Antibody Fv variants against the NETI motif-containing protein from Bacillaceae

Target sequence: MKPKKQTFEVGANETISDCLARMEREGYRPVRRIEKPVFAQKNSKAEPKYVRQRIVFEGIRTDGNDFA

Starting Fv, with the heavy chain (HC) and light chain (LC) each numbered sequentially: VH: QVQLVQSGAEVKKPGASVKVSCKASGYTFTKGNVNWMRQAPGQGLEWMGWISLKDGRTTYADKFQGRVTFTLDTSISTAYMELSRLRSDDTAVYYCARPDPGGHSWLISKWGQGTLVTVSS VL: DVVMTQSPLSLPVTLGQPASISCRSSQSDLDSNVFGLLHWYLQKPGQSPQLLIYLIDIRAWGVPDRFSGSGSGTDFTLKISRVEAEDVGVYYCMQEGVKTLTFGQGTKLEIK

Here is the predicted structure of the unmutated complex.
Amino acid sequence: MKPKKQTFEVGANETISDCLARMEREGYRPVRRIEKPVFAQKNSKAEPKYVRQRIVFEGIRTDGNDFA
Amino acid sequence: QVQLVQSGAEVKKPGASVKVSCKASGYTFTKGNVNWMRQAPGQGLEWMGWISLKDGRTTYADKFQGRVTFTLDTSISTAYMELSRLRSDDTAVYYCARPDPGGHSWLISKWGQGTLVTVSS
Amino acid sequence: DVVMTQSPLSLPVTLGQPASISCRSSQSDLDSNVFGLLHWYLQKPGQSPQLLIYLIDIRAWGVPDRFSGSGSGTDFTLKISRVEAEDVGVYYCMQEGVKTLTFGQGTKLEIK
């Protein structure tokens, strides 16, 4: 049985639309969008550089159970 | 082409009830929710609640809890909204809305044409 | 209860000029990294509402690219880069929560 609540991250090689379609195929609808910056360093002494946004959707199952 | 066709305009007296229908054509009722909104003359949109096409579960906005009932007749692809104990401030255009079958099942993108309900003595 | 506050409520614009509409959510449990789901609708005179933008910045089918959406935290913006006569109507933001939906008050866009 699938969990009532699940997160779905937008992959580096997919669009937001692709992720939303994947969520729907798994039986979830989005209820929250979380964006977090990703930073990287060449070495431990270099300044971190912004790389990209991580986009994560919180999904809730659309079939069956009450949401409350 | 998906259409949501609503029942015609109604004139009601205070204290009466009204039942508005919303018939889907061009596809079957299979998933998602039918949402109901209203819009008083010259005012904004107000969400009243939704009914699940899968299992008929309902959520009513607090303002309407106890006065509104949503039902389905899946054999004719029709949703209903009944509002009881009508008052003059229930005068509004009532809309049904739901997802486009070609789009996301959670995204409200199709709206009925609206049903004017006038409550006057 | 979530309240969506739009500004301005009335927006007279000269044809060909840009327009900008703001929407603010009262949802107190959001931080800068968590967004509620926000959509934009246009109700043209005498018509039912139509979807313009969903999930903050995605244009619906057939919506011209002069429309764009953005947002951060609880603040969201709809922009029209060059207003055309067909853009007249009332614009509503709507926030989709877990159980409920909430519309803003509407912004009436008029050609002056």

All structures and binding effects described here are computed predictions, not measurements.

1. Problem: LC V98, in CDR-L3, hydrogen-bonds through its backbone to target R29. True or false: LC V98->P strengthens predicted binding. Solution: False; predicted binding is essentially unchanged. The proline makes a backbone hydrogen bond with target A68 instead, which seems an even trade. The starting design remains the running best.

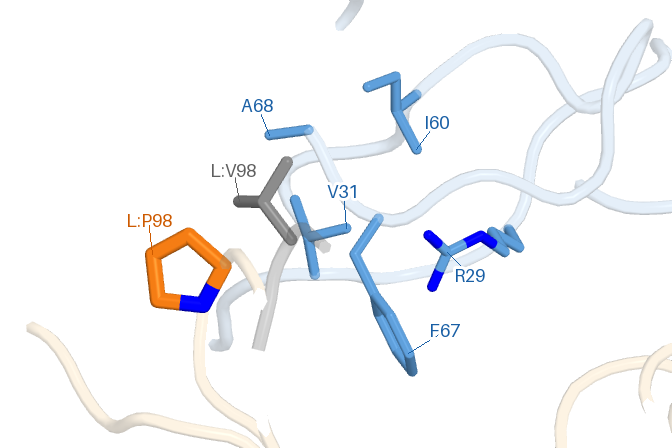
LC V98->P, with the old side chain in gray, the new one in orange, and target R29, V31, I60, F67 and A68 in blue. Only one of the repeated predictions is pictured each time, with dashes for its possible hydrogen bonds; some don't hold up in repeat predictions, and the text doesn't count them.

2. Problem: HC W106, in CDR-H3, rests against target L20, R29 and P30. If we introduce HC W106->S, should we expect the binder to improve? Solution: No, expect a decline. The candidate cannot be placed reliably on the target and is dropped. Serine is probably too small and polar to replace a ring that spans the target's helix and neighboring strand.

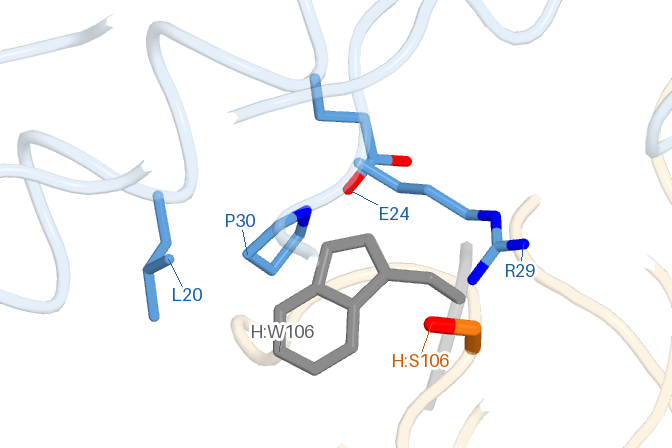
HC W106->S, shown with target L20, E24, R29 and P30.

3. Problem: HC R57, in CDR-H2, lies against target N65, while LC N33, in CDR-L1, pairs backbones with target E35. Would HC R57->K/LC N33->I help or hurt the modelled interaction? Solution: Neither, really. The lysine hydrogen-bonds to the backbone of target G64, and the isoleucine keeps the pairing while touching target K36. A bond between backbones can plausibly survive a change of side chain. Neither edit is kept.

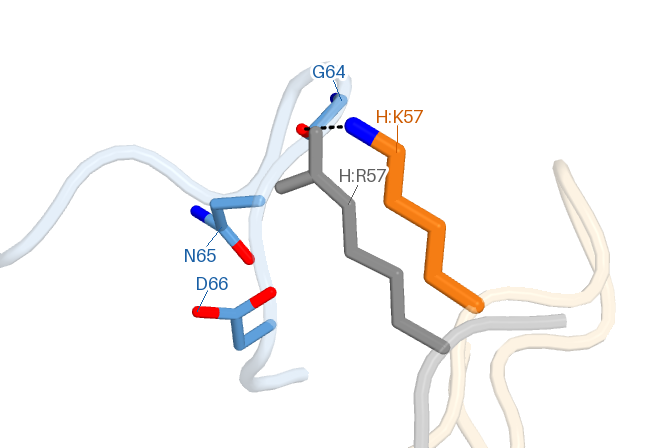
HC R57->K beside target G64, N65 and D66.

4. Problem: HC K54, in CDR-H2, touches target D63, and LC V34, in CDR-L1, touches target I34. Could you say whether the binder is predicted to attach better after HC K54->H/LC V34->Y? Solution: No, it is predicted to attach about as before. The histidine finds no lasting contact, while the tyrosine covers target R32 as well as I34. Loss and gain may cancel, or both may be minor. The running best stands.

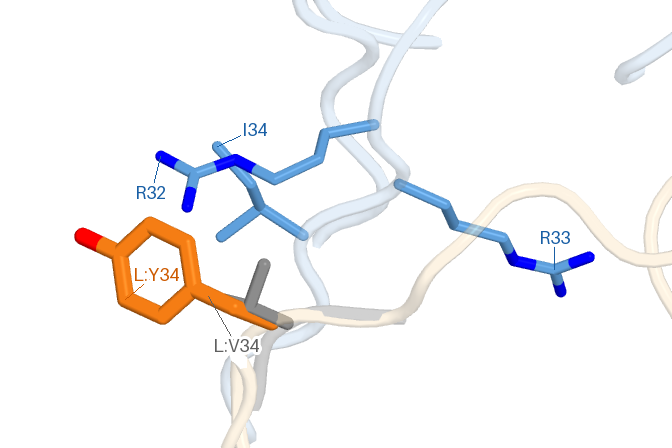
LC V34->Y with target R32, R33 and I34.

5. Problem: LC F35, in CDR-L1, pairs backbones with target R33 and leans on R33 and E35; the LC V98 backbone bonds to target R29. True or false: the LC F35->L/LC V98->L candidate is predicted to bind less tightly than the running best. Solution: False; it is predicted to bind more tightly and becomes the running best. Both backbone bonds persist, LC L35 still touches target E35, and LC L98 reaches target V31. LC N33 also gains a hydrogen bond to the backbone of target E35. Added hydrophobic contact and a better-seated CDR-L1 are both plausible reasons, and neither edit can be credited alone.

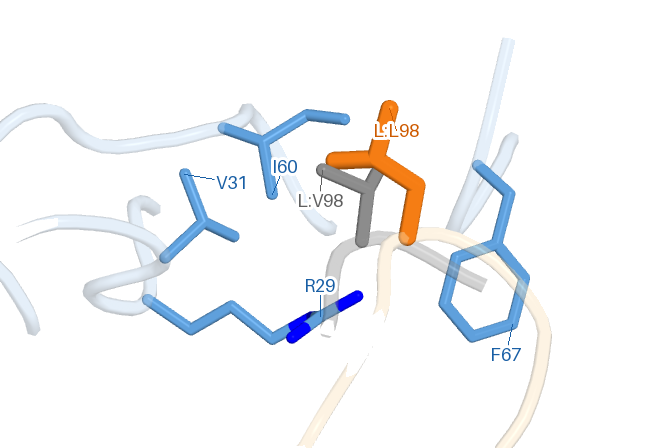
LC V98->L among target R29, V31, I60 and F67.

6. Problem: LC N33 now holds the backbone of target E35 through both its backbone and its side chain. Can you tell whether LC N33->H improves predicted affinity? Solution: No, predicted affinity is steady. Histidine preserves that bonding and also touches target P37, which apparently adds little. The asparagine stays.

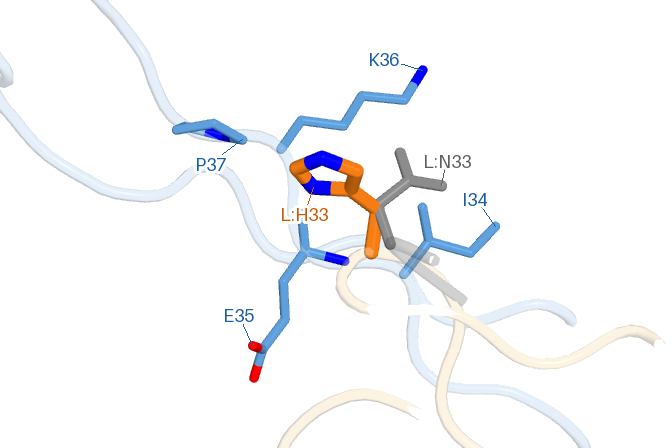
LC N33->H alongside target I34, E35, K36 and P37.

7. Problem: In the running best, HC R57 only grazes target loop residues G64 and N65. True or false: HC R57->K on its own strengthens predicted binding. Solution: False; computed binding is much the same. The lysine settles on no target residue, and the arginine probably has little to lose in this pose. The edit is set aside.

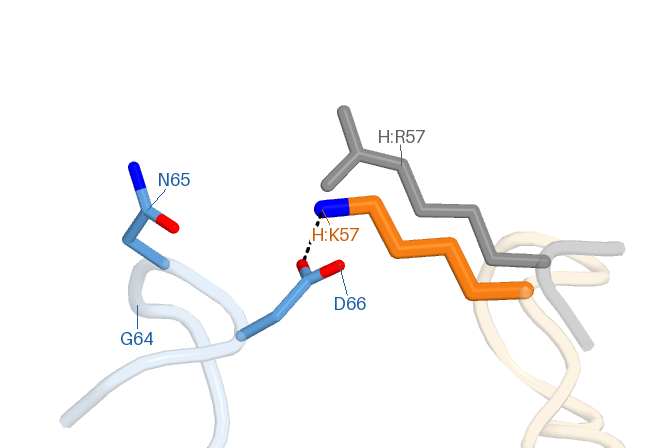
HC R57->K, drawn with target G64, N65 and D66.

8. Problem: HC W50, in CDR-H2, sits against target D66 and F67, and LC D57, in CDR-L2, forms a salt bridge with target R33. If we introduce HC W50->Y/LC D57->T, should we expect improvement? Solution: No, expect no meaningful change. The tyrosine touches target F67 and hydrogen-bonds to its backbone, the threonine hydrogen-bonds to target R33, and LC L101 meets target F67. Meanwhile LC D29 loses its salt bridge to target R32, and LC L37 and LC K99 leave target R33 and F67, respectively. These shifts appear to balance, and neither edit is kept.

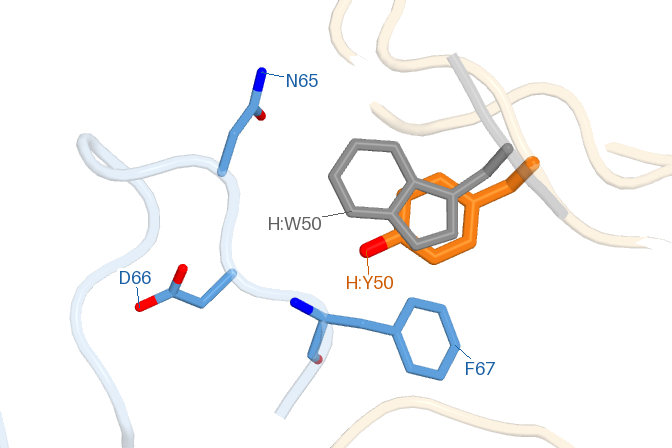
HC W50->Y near target N65, D66 and F67.

9. Problem: HC D55, in CDR-H2, just brushes target G64. Would HC D55->P help or hurt the predicted interaction? Solution: Neither, really. The proline has no stable partner. HC R57 gains a hydrogen bond to target N65, perhaps offsetting the contacts that LC L37, L55 and K99 lose with target R33, P30 and F67, respectively. The running best is unchanged.

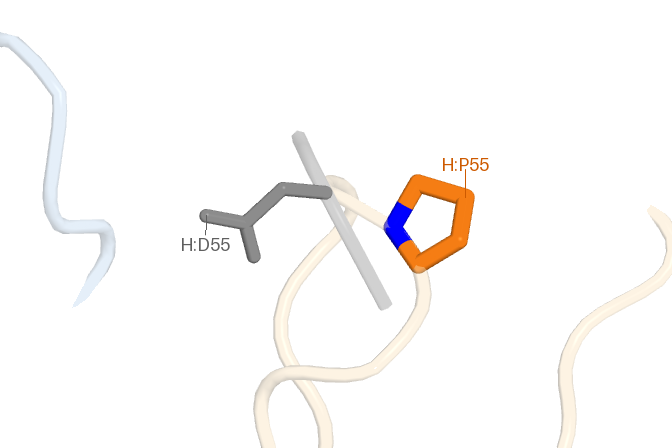
HC D55->P, with the old binder laid onto the new pose and no target residue near enough to draw.

10. Problem: HC W50 still contacts target D66 and F67. Could you say whether the modelled binder attaches better after HC W50->F? Solution: No, modelled attachment is about as before. Phenylalanine gives up target D66 but keeps F67, suggesting that a smaller aromatic ring suffices here. The tryptophan stays.

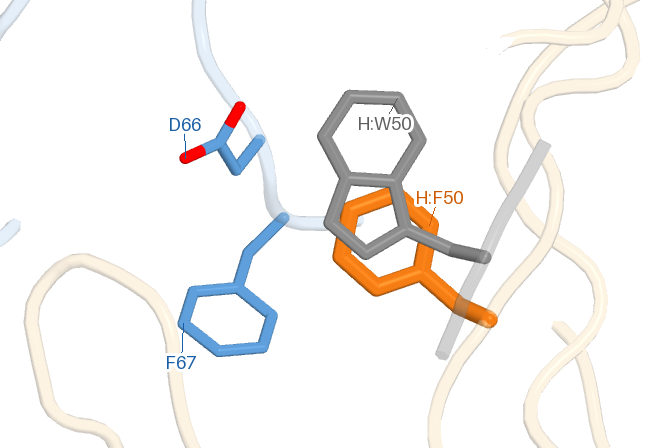
HC W50->F with target D66 and F67.

11. Problem: LC K99, in CDR-L3, lies along target F67. True or false: the LC K99->M candidate is predicted to bind less tightly than the running best. Solution: False; predicted binding is roughly equal. Methionine meets the same residue, so this contact probably relies on a long side chain more than on charge. The lysine is retained.

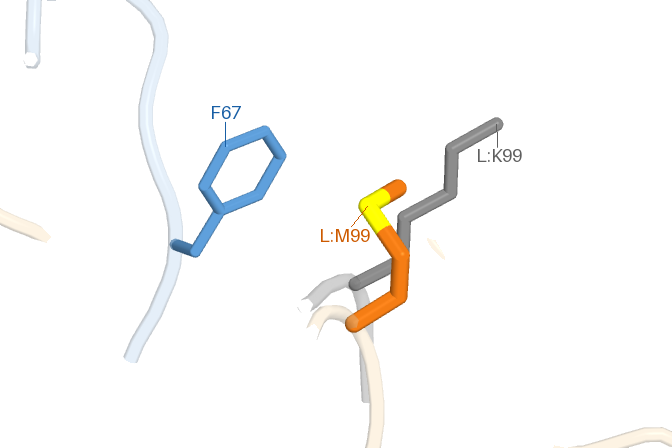
LC K99->M next to target F67.

12. Problem: LC E96, in CDR-L3, forms a salt bridge with target R29. Can you tell whether LC E96->Q improves computed affinity? Solution: Yes, computed affinity improves, and the edit is carried forward. The glutamine touches target A68 and hydrogen-bonds to its backbone. HC N33 gains a bond to the backbone of target F67, and LC L101 reaches target A68. The salt bridge goes, as do the LC L98 bond to target R29 and the contacts of LC L37 and L55 with target R33 and P30. A neutral amide can donate hydrogen bonds, and the resulting hold on the target's acidic tail seems to outweigh these losses.

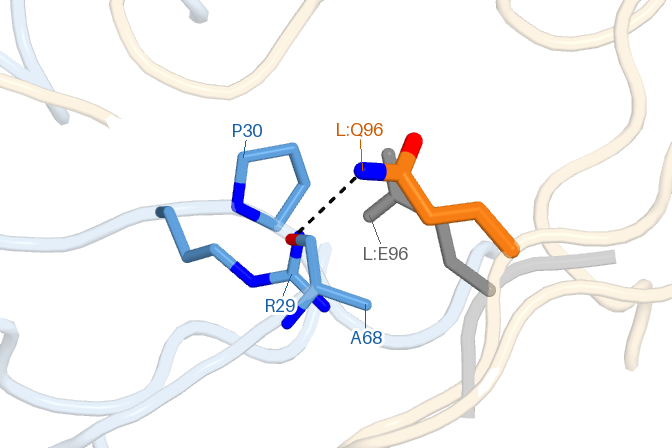
LC E96->Q amid target R29, P30 and A68.

13. Problem: HC D55 now has no consistent contact with the target. True or false: HC D55->S strengthens predicted binding. Solution: True, predicted binding improves, giving a new running best. The serine hydrogen-bonds to target D66. HC S52 also touches and bonds to that residue, and LC K99 bonds to its backbone, although LC L101 leaves target A68. Removing a negative charge probably lets the target aspartate approach. Proline also removes the charge, without benefit in the earlier background of candidate 9, so the hydroxyl may matter too.

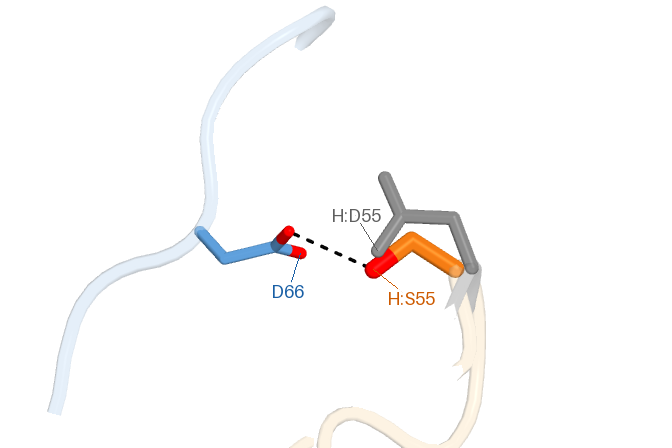
HC D55->S, shown with target D66.

14. Problem: HC H104, in CDR-H3, rests on L20 of the target helix. If we introduce HC H104->F, should we expect the binder to improve? Solution: Yes, improvement is expected, and the edit joins the running best. Phenylalanine covers target A21 as well as L20. Its nonpolar ring likely suits this hydrophobic patch better than the more polar histidine does.

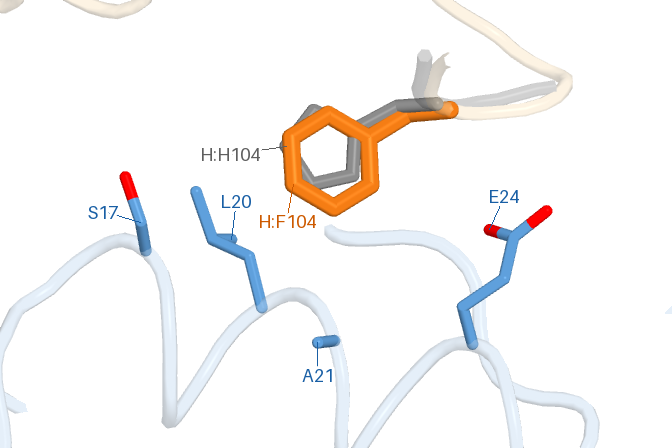
HC H104->F beside target S17, L20, A21 and E24.

15. Problem: HC R57 now lies against target D66, and LC V34 against target R32. Would HC R57->K/LC V34->G help or hurt the modelled interaction? Solution: It is predicted to hurt, and both edits are dropped. Each new residue only skims its partner, LC N33 loses its backbone pairing with target E35, and LC D57 ends up near the like charge of that glutamate. Glycine may loosen CDR-L1. The lysine is tolerated earlier, but the arginine has a different partner now, so either edit could contribute.

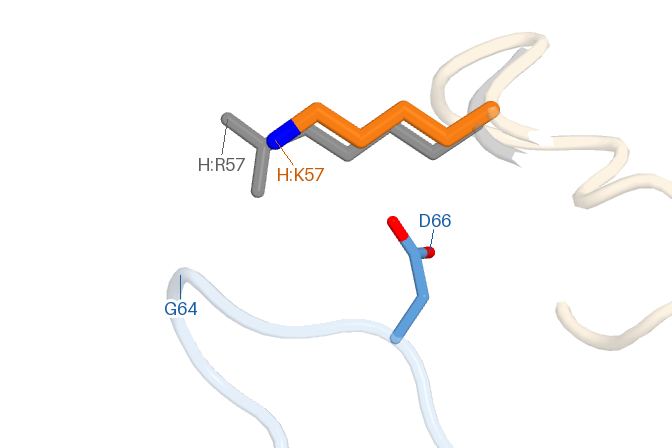
HC R57->K with target G64 and D66.

16. Problem: HC K54 makes only glancing contact with target D63. Could you say whether the binder is expected to attach better after HC K54->L? Solution: No, expect it to attach about as before. Leucine, like histidine in candidate 4, makes no lasting contact, which suggests a peripheral position. The edit is not kept.

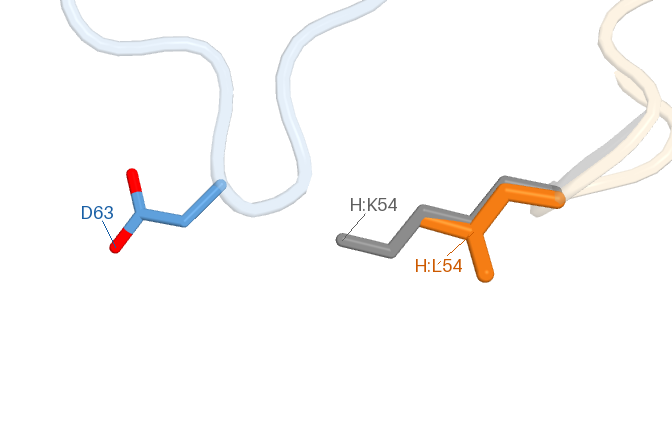
HC K54->L, drawn with target D63.

17. Problem: LC L37, in CDR-L1, sits on target strand residues P30 and V31. True or false: the LC L37->F candidate is predicted to bind less tightly than the running best. Solution: True, it is predicted to bind less tightly, so the leucine stays. The ring keeps those contacts and adds target R29, and HC K31 gains a salt bridge with target E24, but LC L55 loses target F57. The contacts alone do not explain the decline; the bulkier ring may disturb the surrounding fit.

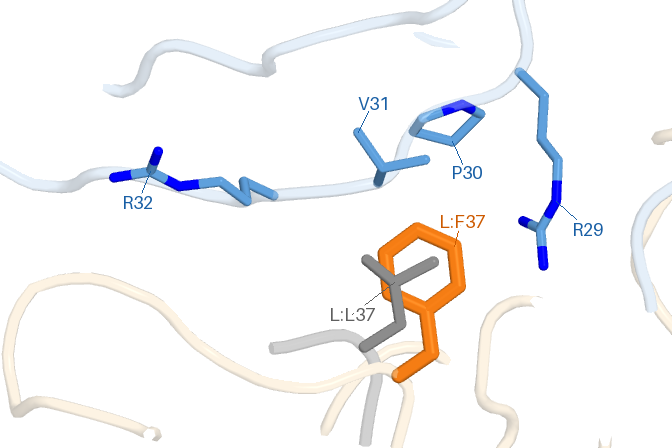
LC L37->F alongside target R29, P30, V31 and R32.

The best design overall is candidate 14, which carries HC D55->S/HC H104->F/LC F35->L/LC E96->Q/LC V98->L. It ranks far above the starting design in the predictions, and its interface is modelled with moderate confidence.

Its sequence: VH: QVQLVQSGAEVKKPGASVKVSCKASGYTFTKGNVNWMRQAPGQGLEWMGWISLKSGRTTYADKFQGRVTFTLDTSISTAYMELSRLRSDDTAVYYCARPDPGGFSWLISKWGQGTLVTVSS VL: DVVMTQSPLSLPVTLGQPASISCRSSQSDLDSNVLGLLHWYLQKPGQSPQLLIYLIDIRAWGVPDRFSGSGSGTDFTLKISRVEAEDVGVYYCMQQGLKTLTFGQGTKLEIK

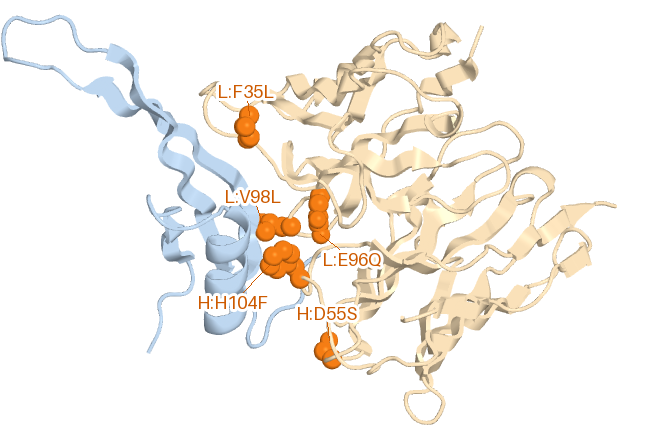
The whole final complex, with the target in pale blue, the binder in pale orange, and side chains that differ from the start as orange spheres.

On the target helix, the predictions favor large hydrophobic rings: HC F104 over target L20 and A21, and HC W106 bridging target L20, R29 and P30. Between them, HC S105 hydrogen-bonds to target E24.

Along the target strand from R29 to E35, they favor backbone pairing supported by medium-sized aliphatic side chains. LC N33 and L35 pair with target E35 and R33, while LC L37 and L98 cover target V31. Nearby, LC L55 touches target L20 and F57, and LC D57 forms a salt bridge with target R33.

At the target's tail, they favor neutral hydrogen-bond donors: HC S52 and S55 for target D66, and HC N33 and LC Q96 for the backbone of target F67 and A68. An aromatic residue at HC 50 meets target F67, with little apparent preference among the rings tried.

The predictions argue against shrinking HC W106 to serine, enlarging LC L37 to phenylalanine, or combining glycine at LC 34 with lysine at HC 57. They also disfavor acidic side chains at HC 55 and LC 96, even though the latter offers a salt bridge.